Fitting a minibinder to a Silvimonas acetyltransferase

The surface this binder covers is mostly helical, with a short stretch of strand and a loop alongside, and it mixes small alanines with larger nonpolar and polar side chains. It belongs to a putative acetyltransferase from Silvimonas. The structures and binding outcomes described here all come from computation, and none has been measured.

Target sequence: MKLVRTSADDLTALQACFFASVSVLAAADYTPEQRRAWVDLALNNAEDWRQKLATQFGWKAVENETVLGFILLVPQDNLVDWLYVAPAAANNGVATQLLRELERTARNLGMSQLETHASVTAQRFFARRGYEVVEQQVVEAGGSHLPRALMRKSLQ

Starting binder, 63 residues: MTEEELRALLNVFRALFEPAKEGYSREEIRWGFKFLAKLHDKAFSEDDFEYFFKLAREKGLIR

Computed backbone of the complex, before any changes:
């Protein structure tokens, strides 16, 4: 498994990984309708994803030419924007490796903190990495409401 | 979609989902197929899904 910087050409591969992650790993915390709405929201925002991949700091975890995980740093917003791991690579330390690389880069850029909008599924992972809940949130997608939390970590 | 295209989509499905689960229901395979087809700018076709589902069964993905 290798960590590689992303480019805008990765859009389809990243969205496939995202779909697999939400469909399977989020099933314990989100209904089928919620997960469909979440997926549809991402598909409806494909140009936004392409622009972020072109302008922000992304990493993908690759094995046998398949993207098994990815993460995005948006430095101007102090934000971990995406973190997704495919079910096939779940529990293999991929999310930890991606976050460590992102945090190393954030520190090298002189950033003092990071925030993320963590799904219910991801909150335990971020808490183990030193993030704390700041605010409970709900995102509307179609007719569904998606609970999540704003979480924050000091890098100093 | 051609048979080669459908096999390629199945390979993507397998790389992402195996071995995460002992198998998937027909509806789970259908949702996965519909999503992957849309990502590749292909319209959903019931005939394409039936062929995809047949391939998934042959690879042991169905529960």
């Amino acid at each position: 498994m290798k960590l590689v910087r992303t480019s805008a050409d990765d859009l389809t591969a990243l969205q496939a990984c995202f779909f697999a992650s939400v469909s399977v790993l989020a099933a314990a915390d989100y209904t089928p309708e919620q997960r469909r709405a979440w997926v549809d929201l991402a598909l409806n925002n494909a140009e936004d994803w392409r622009q972020k991949l072109a302008t922000q700091f992304g990493w993908k975890a690759v094995e046998n030419e398949t993207v098994l995980g990815f993460i995005l740093l948006v430095p101007q917003d102090n934000l971990v924007d995406w973190l997704y791991v495919a079910p096939a690579a779940a529990n293999n330390g991929v999310a930890t490796q991606l976050l460590r690389e992102l945090e190393r880069t954030a520190r090298n850029l002189g950033m003092s903190q990071l925030e993320t909008h963590a799904s219910v599924t991801a909150q335990r992972f971020f808490a183990r990495r030193g993030y704390e809940v700041v605010e409970q949130q709900v995102v509307e997608a179609g007719g569904s409401h998606l609970p999540r939390a704003l979480m924050r970590k000091s890098l100093q | 979609m051609t048979e080669e295209e459908l096999r390629a989509l199945l390979n993507v499905f397998r790389a992402l989902f195996e071995p995460a689960k002992e198998g998937y229901s027909r509806e789970e395979i259908r949702w996965g197929f519909k999503f992957l087809a849309k990502l590749h700018d292909k319209a959903f076709s019931e005939d394409d899904f039936e062929y995809f589902f047949k391939l998934a069964r042959e690879k042991g993905l169905i529960r």

Each trial makes replacements in the parent, the best binder so far.

Problem 1. Binder L16, in helix 1, rests on target A16, C17 and A20 and shares a backbone hydrogen bond with target A88. Binder G32, in helix 2, grazes target F19. What do L16G and G32I do?

Solution. Predicted affinity falls sharply, with no reliable bound arrangement. Glycine may empty the leucine's niche, or isoleucine may crowd target F19. The parent stays.

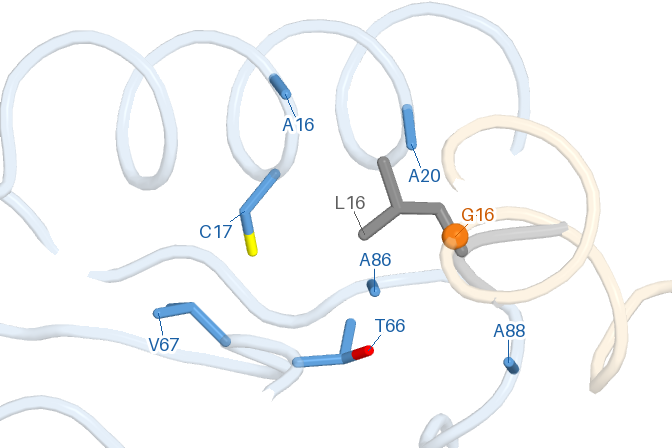
L16G laid onto the parent's pose near target A16, C17 and A20, with the old side chain gray, the new residue orange and target residues blue. In every panel, a dashed line is a polar contact in that particular model; the text follows the consensus of the predictions, so the two can differ.

Problem 2. Binder W31, in helix 2, spans target F19, S23, R35 and R36. What follows from W31S together with L16I?

Solution. The variant is far inferior by the score and cannot be placed confidently. Serine probably gives up the ring's broad coverage, and isoleucine branches differently from leucine, but their effects cannot be separated.

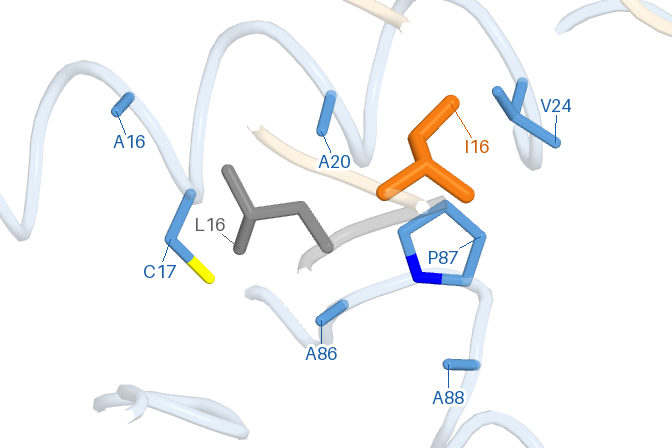
L16I beside target A16, C17 and A20.

Problem 3. Binder F35, also in helix 2, lies against target Q15, F19, V39 and L43. How does F35K fare with L16F?

Solution. The modelled interaction gets much weaker, and its geometry is uncertain. Lysine would bring charge onto a largely nonpolar patch, while phenylalanine may be too bulky at position 16.

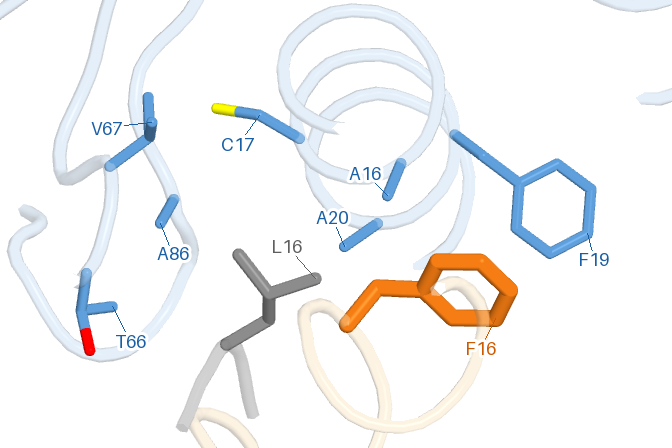
L16F among target A16, C17, T66 and A86.

Problem 4. At the end of helix 2, binder L39 contacts target Q15 and A16, and binder H40 brushes target T12. What about L39E with H40T?

Solution. The predicted effect is strongly negative, leaving no trustworthy pose. The cost of partly burying glutamate's charge is one plausible cause.

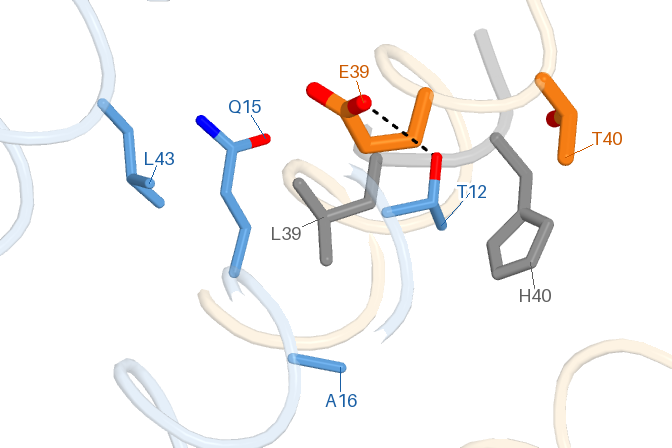
L39E and H40T near target T12, Q15, A16 and L43.

Problem 5. Binder E18, in the loop after helix 1, skims target A88, while binder L39 still meets target Q15 and A16. What happens with E18K and L39V?

Solution. Predicted affinity rises, and both replacements enter the parent. Binder V39 sits against target T12 and hydrogen-bonds to it through the backbone, while binder K18 only grazes target P87 and A88. Binder H40 now settles on target T12, and binder L16 reaches target T66 and A86. The shorter valine may let the binder seat more closely, though neither replacement is tested alone.

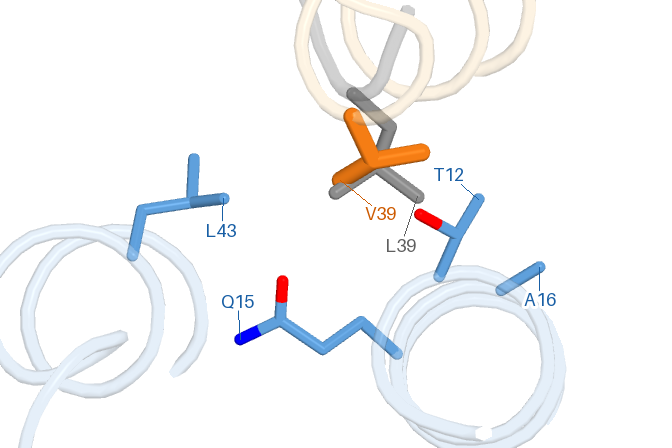
L39V beside target T12, Q15 and A16.

Problem 6. Binder L16 now nestles among target A16, C17, T66 and A86, and binder F35 covers target Q15, F19, V39 and L43. What do L16S and F35I bring?

Solution. This pair is far inferior by the score, with no dependable placement. Both side chains shrink, so lost nonpolar packing is a likely explanation.

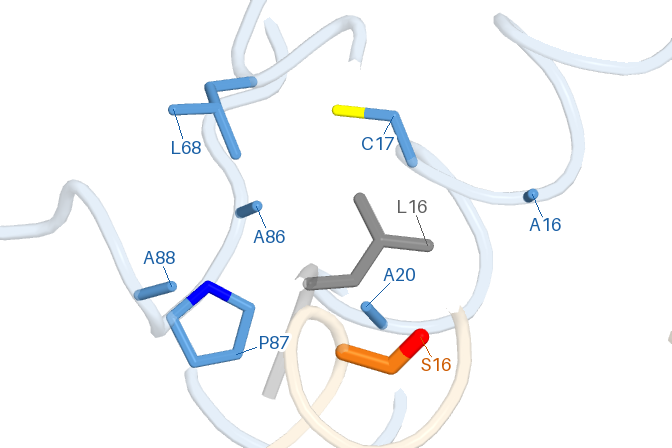
L16S laid onto the parent's pose near target A16, C17 and A86.

Problem 7. Binder V12, in helix 1, has no steady target contact, and binder G32 only just reaches target F19. How do V12T and G32A fare?

Solution. The modelled interaction gets much stronger, and both are carried forward. Binder A32 presses on target F19, binder T12 lightly touches target A16, and binder V39 gains target Q15. Alanine's methyl group plausibly fills a gap and steadies the helix, although V12T may contribute too.

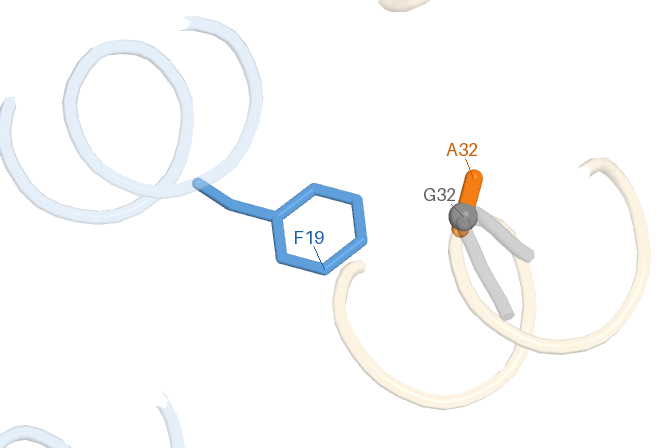
G32A facing target F19.

Problem 8. Binder V39 contacts target T12 and Q15, with a backbone hydrogen bond to the former. What does V39I do alone?

Solution. The predicted effect is positive, and I39 joins the parent. It covers target T12, Q15 and A16, although the hydrogen bond is no longer seen. One extra carbon appears to extend the packing while keeping valine's branch near the backbone.

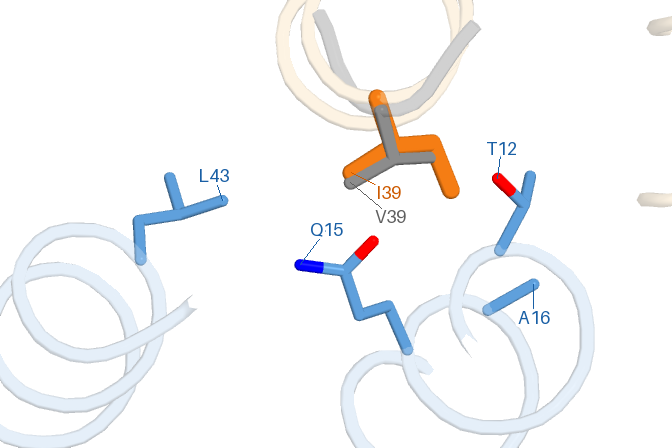
V39I with target T12, Q15, A16 and L43.

Problem 9. Binder A15, in helix 1, touches target T66, and binder W31 covers target F19, S23, R35, R36 and V39. What follows from A15H and W31D?

Solution. Predicted affinity falls, so neither is kept. Binder H15 still meets target T66, and binder F17 gains target S23, but binder D31 makes only a salt bridge to target R36. One charge pair probably cannot repay the loss of so much ring surface.

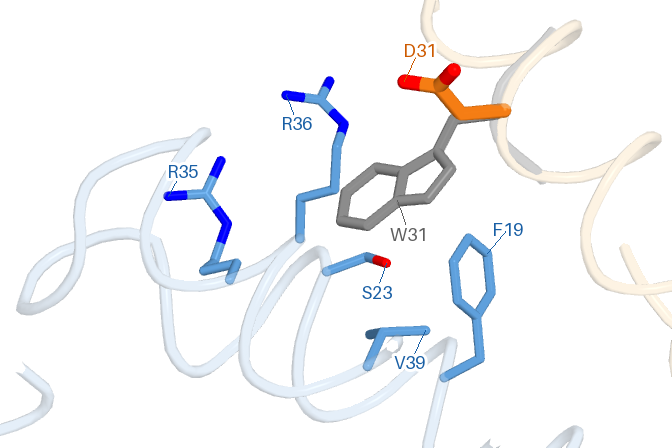
W31D near target F19, S23, R35, R36 and V39.

Problem 10. Binder loop residue F17 lies on target F19, A20 and V24, while binder D41, in another loop, makes no lasting contact. What about F17H with D41G?

Solution. Predicted affinity is about unchanged, and the parent stays. Binder H17 retains only target A20, and binder G41 remains uninvolved. The contacts do not explain why the lost packing costs so little.

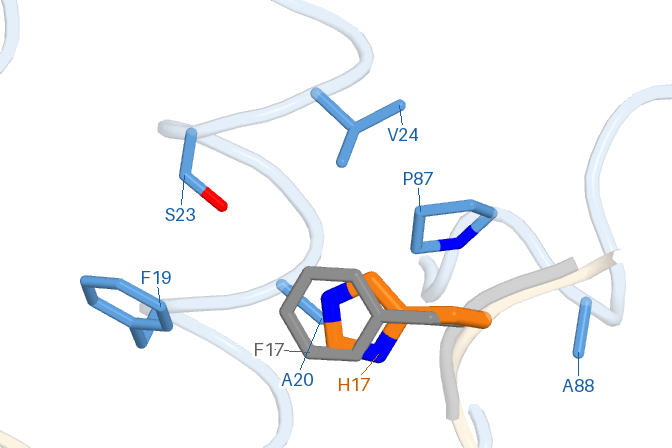
F17H beside target F19, A20 and V24.

Problem 11. Binder R14, in helix 1, has no regular partner on the target. What if R14Y accompanies F17H?

Solution. The variant is roughly level by the score and is not adopted. Binder H17 again rests on target A20. Binder Y14 finds no steady contact, which probably explains why its ring adds nothing evident.

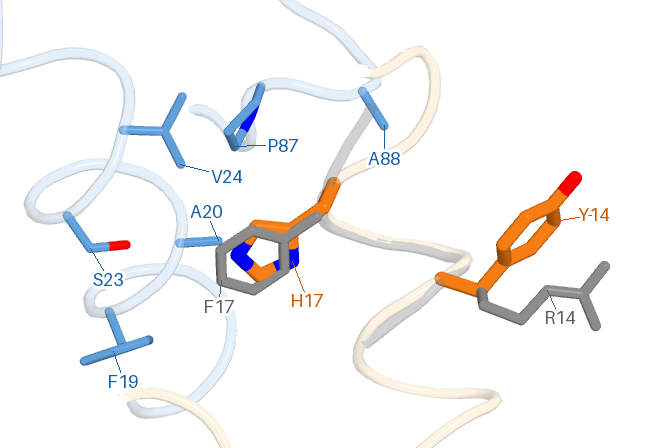
F17H and R14Y with target F19, A20, V24 and A88.

Problem 12. Binder E27, in helix 2, forms a salt bridge with target R36, and binder L16 occupies its niche by target A16 and C17. How do L16S and E27L fare?

Solution. Predicted affinity falls steeply, and no convincing complex emerges. Leucine cannot keep the salt bridge, but L16S also appeared in trial 6, which casts suspicion on the small, polar serine.

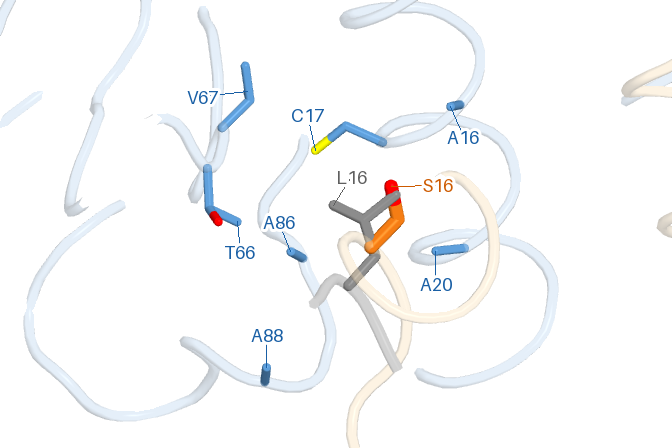
L16S among target A16, C17, T66 and A86.

Problem 13. Binder K18 skims target P87 and A88, and binder K34, in helix 2, has no steady contact. What do K18S and K34E do?

Solution. The predicted effect is about neutral, and the parent is retained. Binder S18 grazes target A88, binder L16 regains target A20, and the binder's own A20 meets target P87. Neither lysine's charge seems important here.

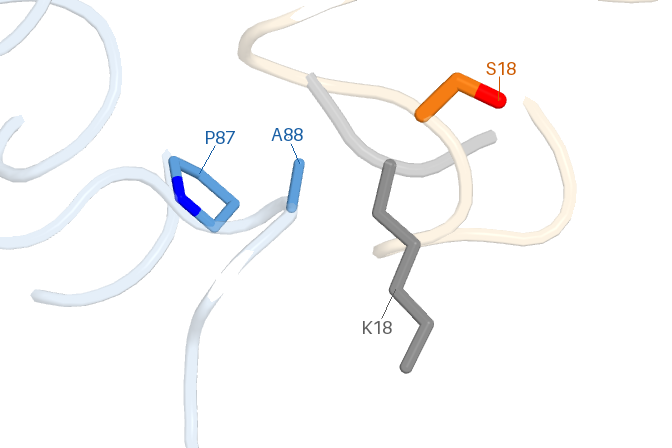
K18S next to target P87 and A88.

Problem 14. Binder A32 and F35 share target F19, and the latter also touches target Q15, V39 and L43. What comes of A32M and F35Y?

Solution. The modelled interaction gets weaker, so the pair is dropped. Binder M32 still meets target F19. Binder Y35 touches and hydrogen-bonds to target D40 but leaves target Q15 and L43. Binder L36 gains target F19, and binder K38 hydrogen-bonds to target N44, yet binder L16 loses target T66 and binder W31 loses target R35 and V39. The added bulk may shift the binder out of its snug fit.

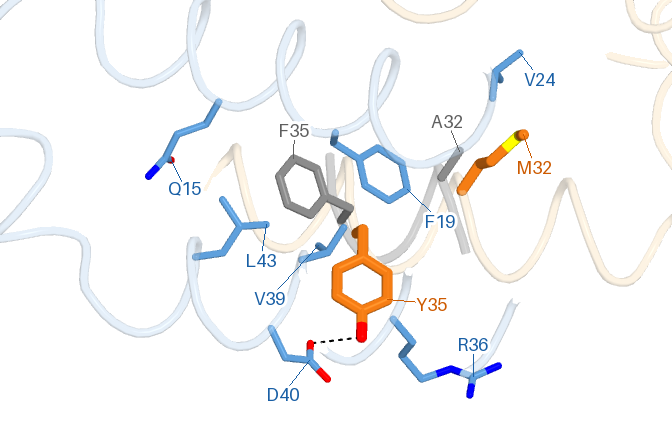
F35Y and A32M near target F19, V39, D40 and L43.

Problem 15. The parent's F17 still rests on target F19, A20 and V24. What does F17H do by itself?

Solution. The modelled interaction holds about steady, and F17 stays. Histidine again touches only target A20, suggesting that a smaller, more polar ring suffices and that its earlier partners masked no large effect.

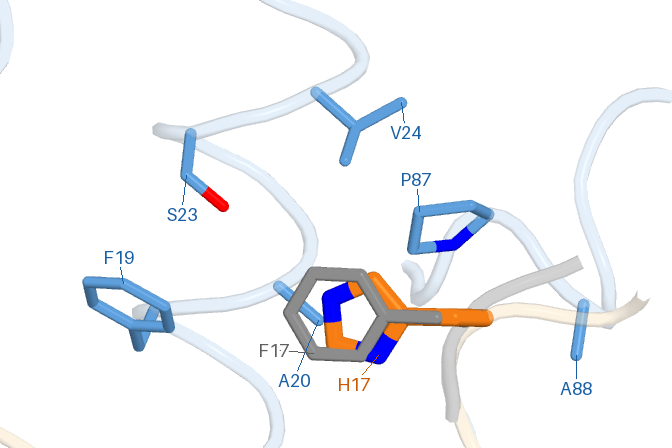
F17H with target F19, A20, S23 and V24.

Problem 16. Binder L16 contacts target A16, C17, T66 and A86, and binder I39 contacts target T12, Q15 and A16. How do L16W and I39L fare?

Solution. The result is far inferior by the score, with no reliable pose. Leucine at position 39 allowed a defined interface in the starting binder, so an oversized tryptophan is the likelier cause.

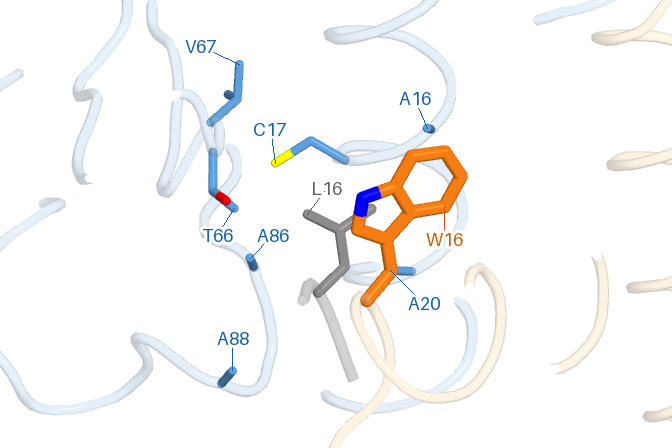
L16W beside target A16, C17, T66 and A86.

The best design overall comes from trial 8. It carries V12T, E18K, G32A and L39I, and its predicted affinity is far above that of the start.

Final sequence: MTEEELRALLNTFRALFKPAKEGYSREEIRWAFKFLAKIHDKAFSEDDFEYFFKLAREKGLIR

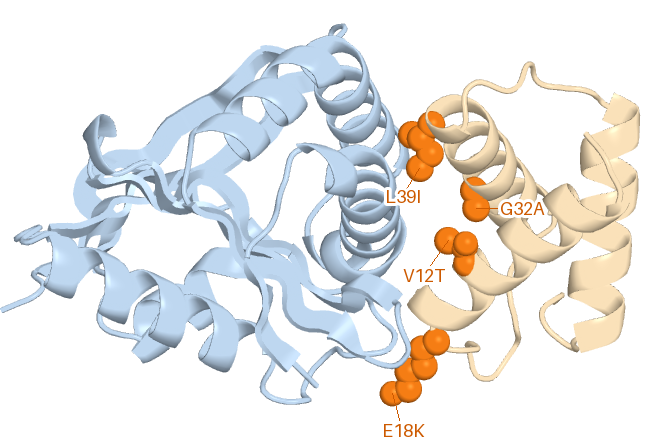
The whole final complex, with the target pale blue, the binder pale orange and side chains that differ from the start as orange spheres.

For this target, the predictions favor closely fitted nonpolar packing from binder positions 16, 31, 32, 35 and 39. Leucine suits position 16, among target A16, C17, T66 and A86, with its backbone bonded to target A88. Every replacement there accompanies a large predicted loss, though always alongside another change. Around target F19, the favored binder set is tryptophan at 31, a small alanine at 32 and phenylalanine at 35. Isoleucine at 39, against target T12, Q15 and A16, is the only gain traced to a single replacement.

Binder A15, K38 and H40 add further packing, and binder E27 pairs with target R36. Binder position 17 accepts histidine, while 14, 18, 34 and 41 tolerate the changes tried. The predictions argue against reshaping position 16, putting charge at 31, 35 or 39, enlarging 32 and 35 together, or trading broad packing for an isolated salt bridge or hydrogen bond.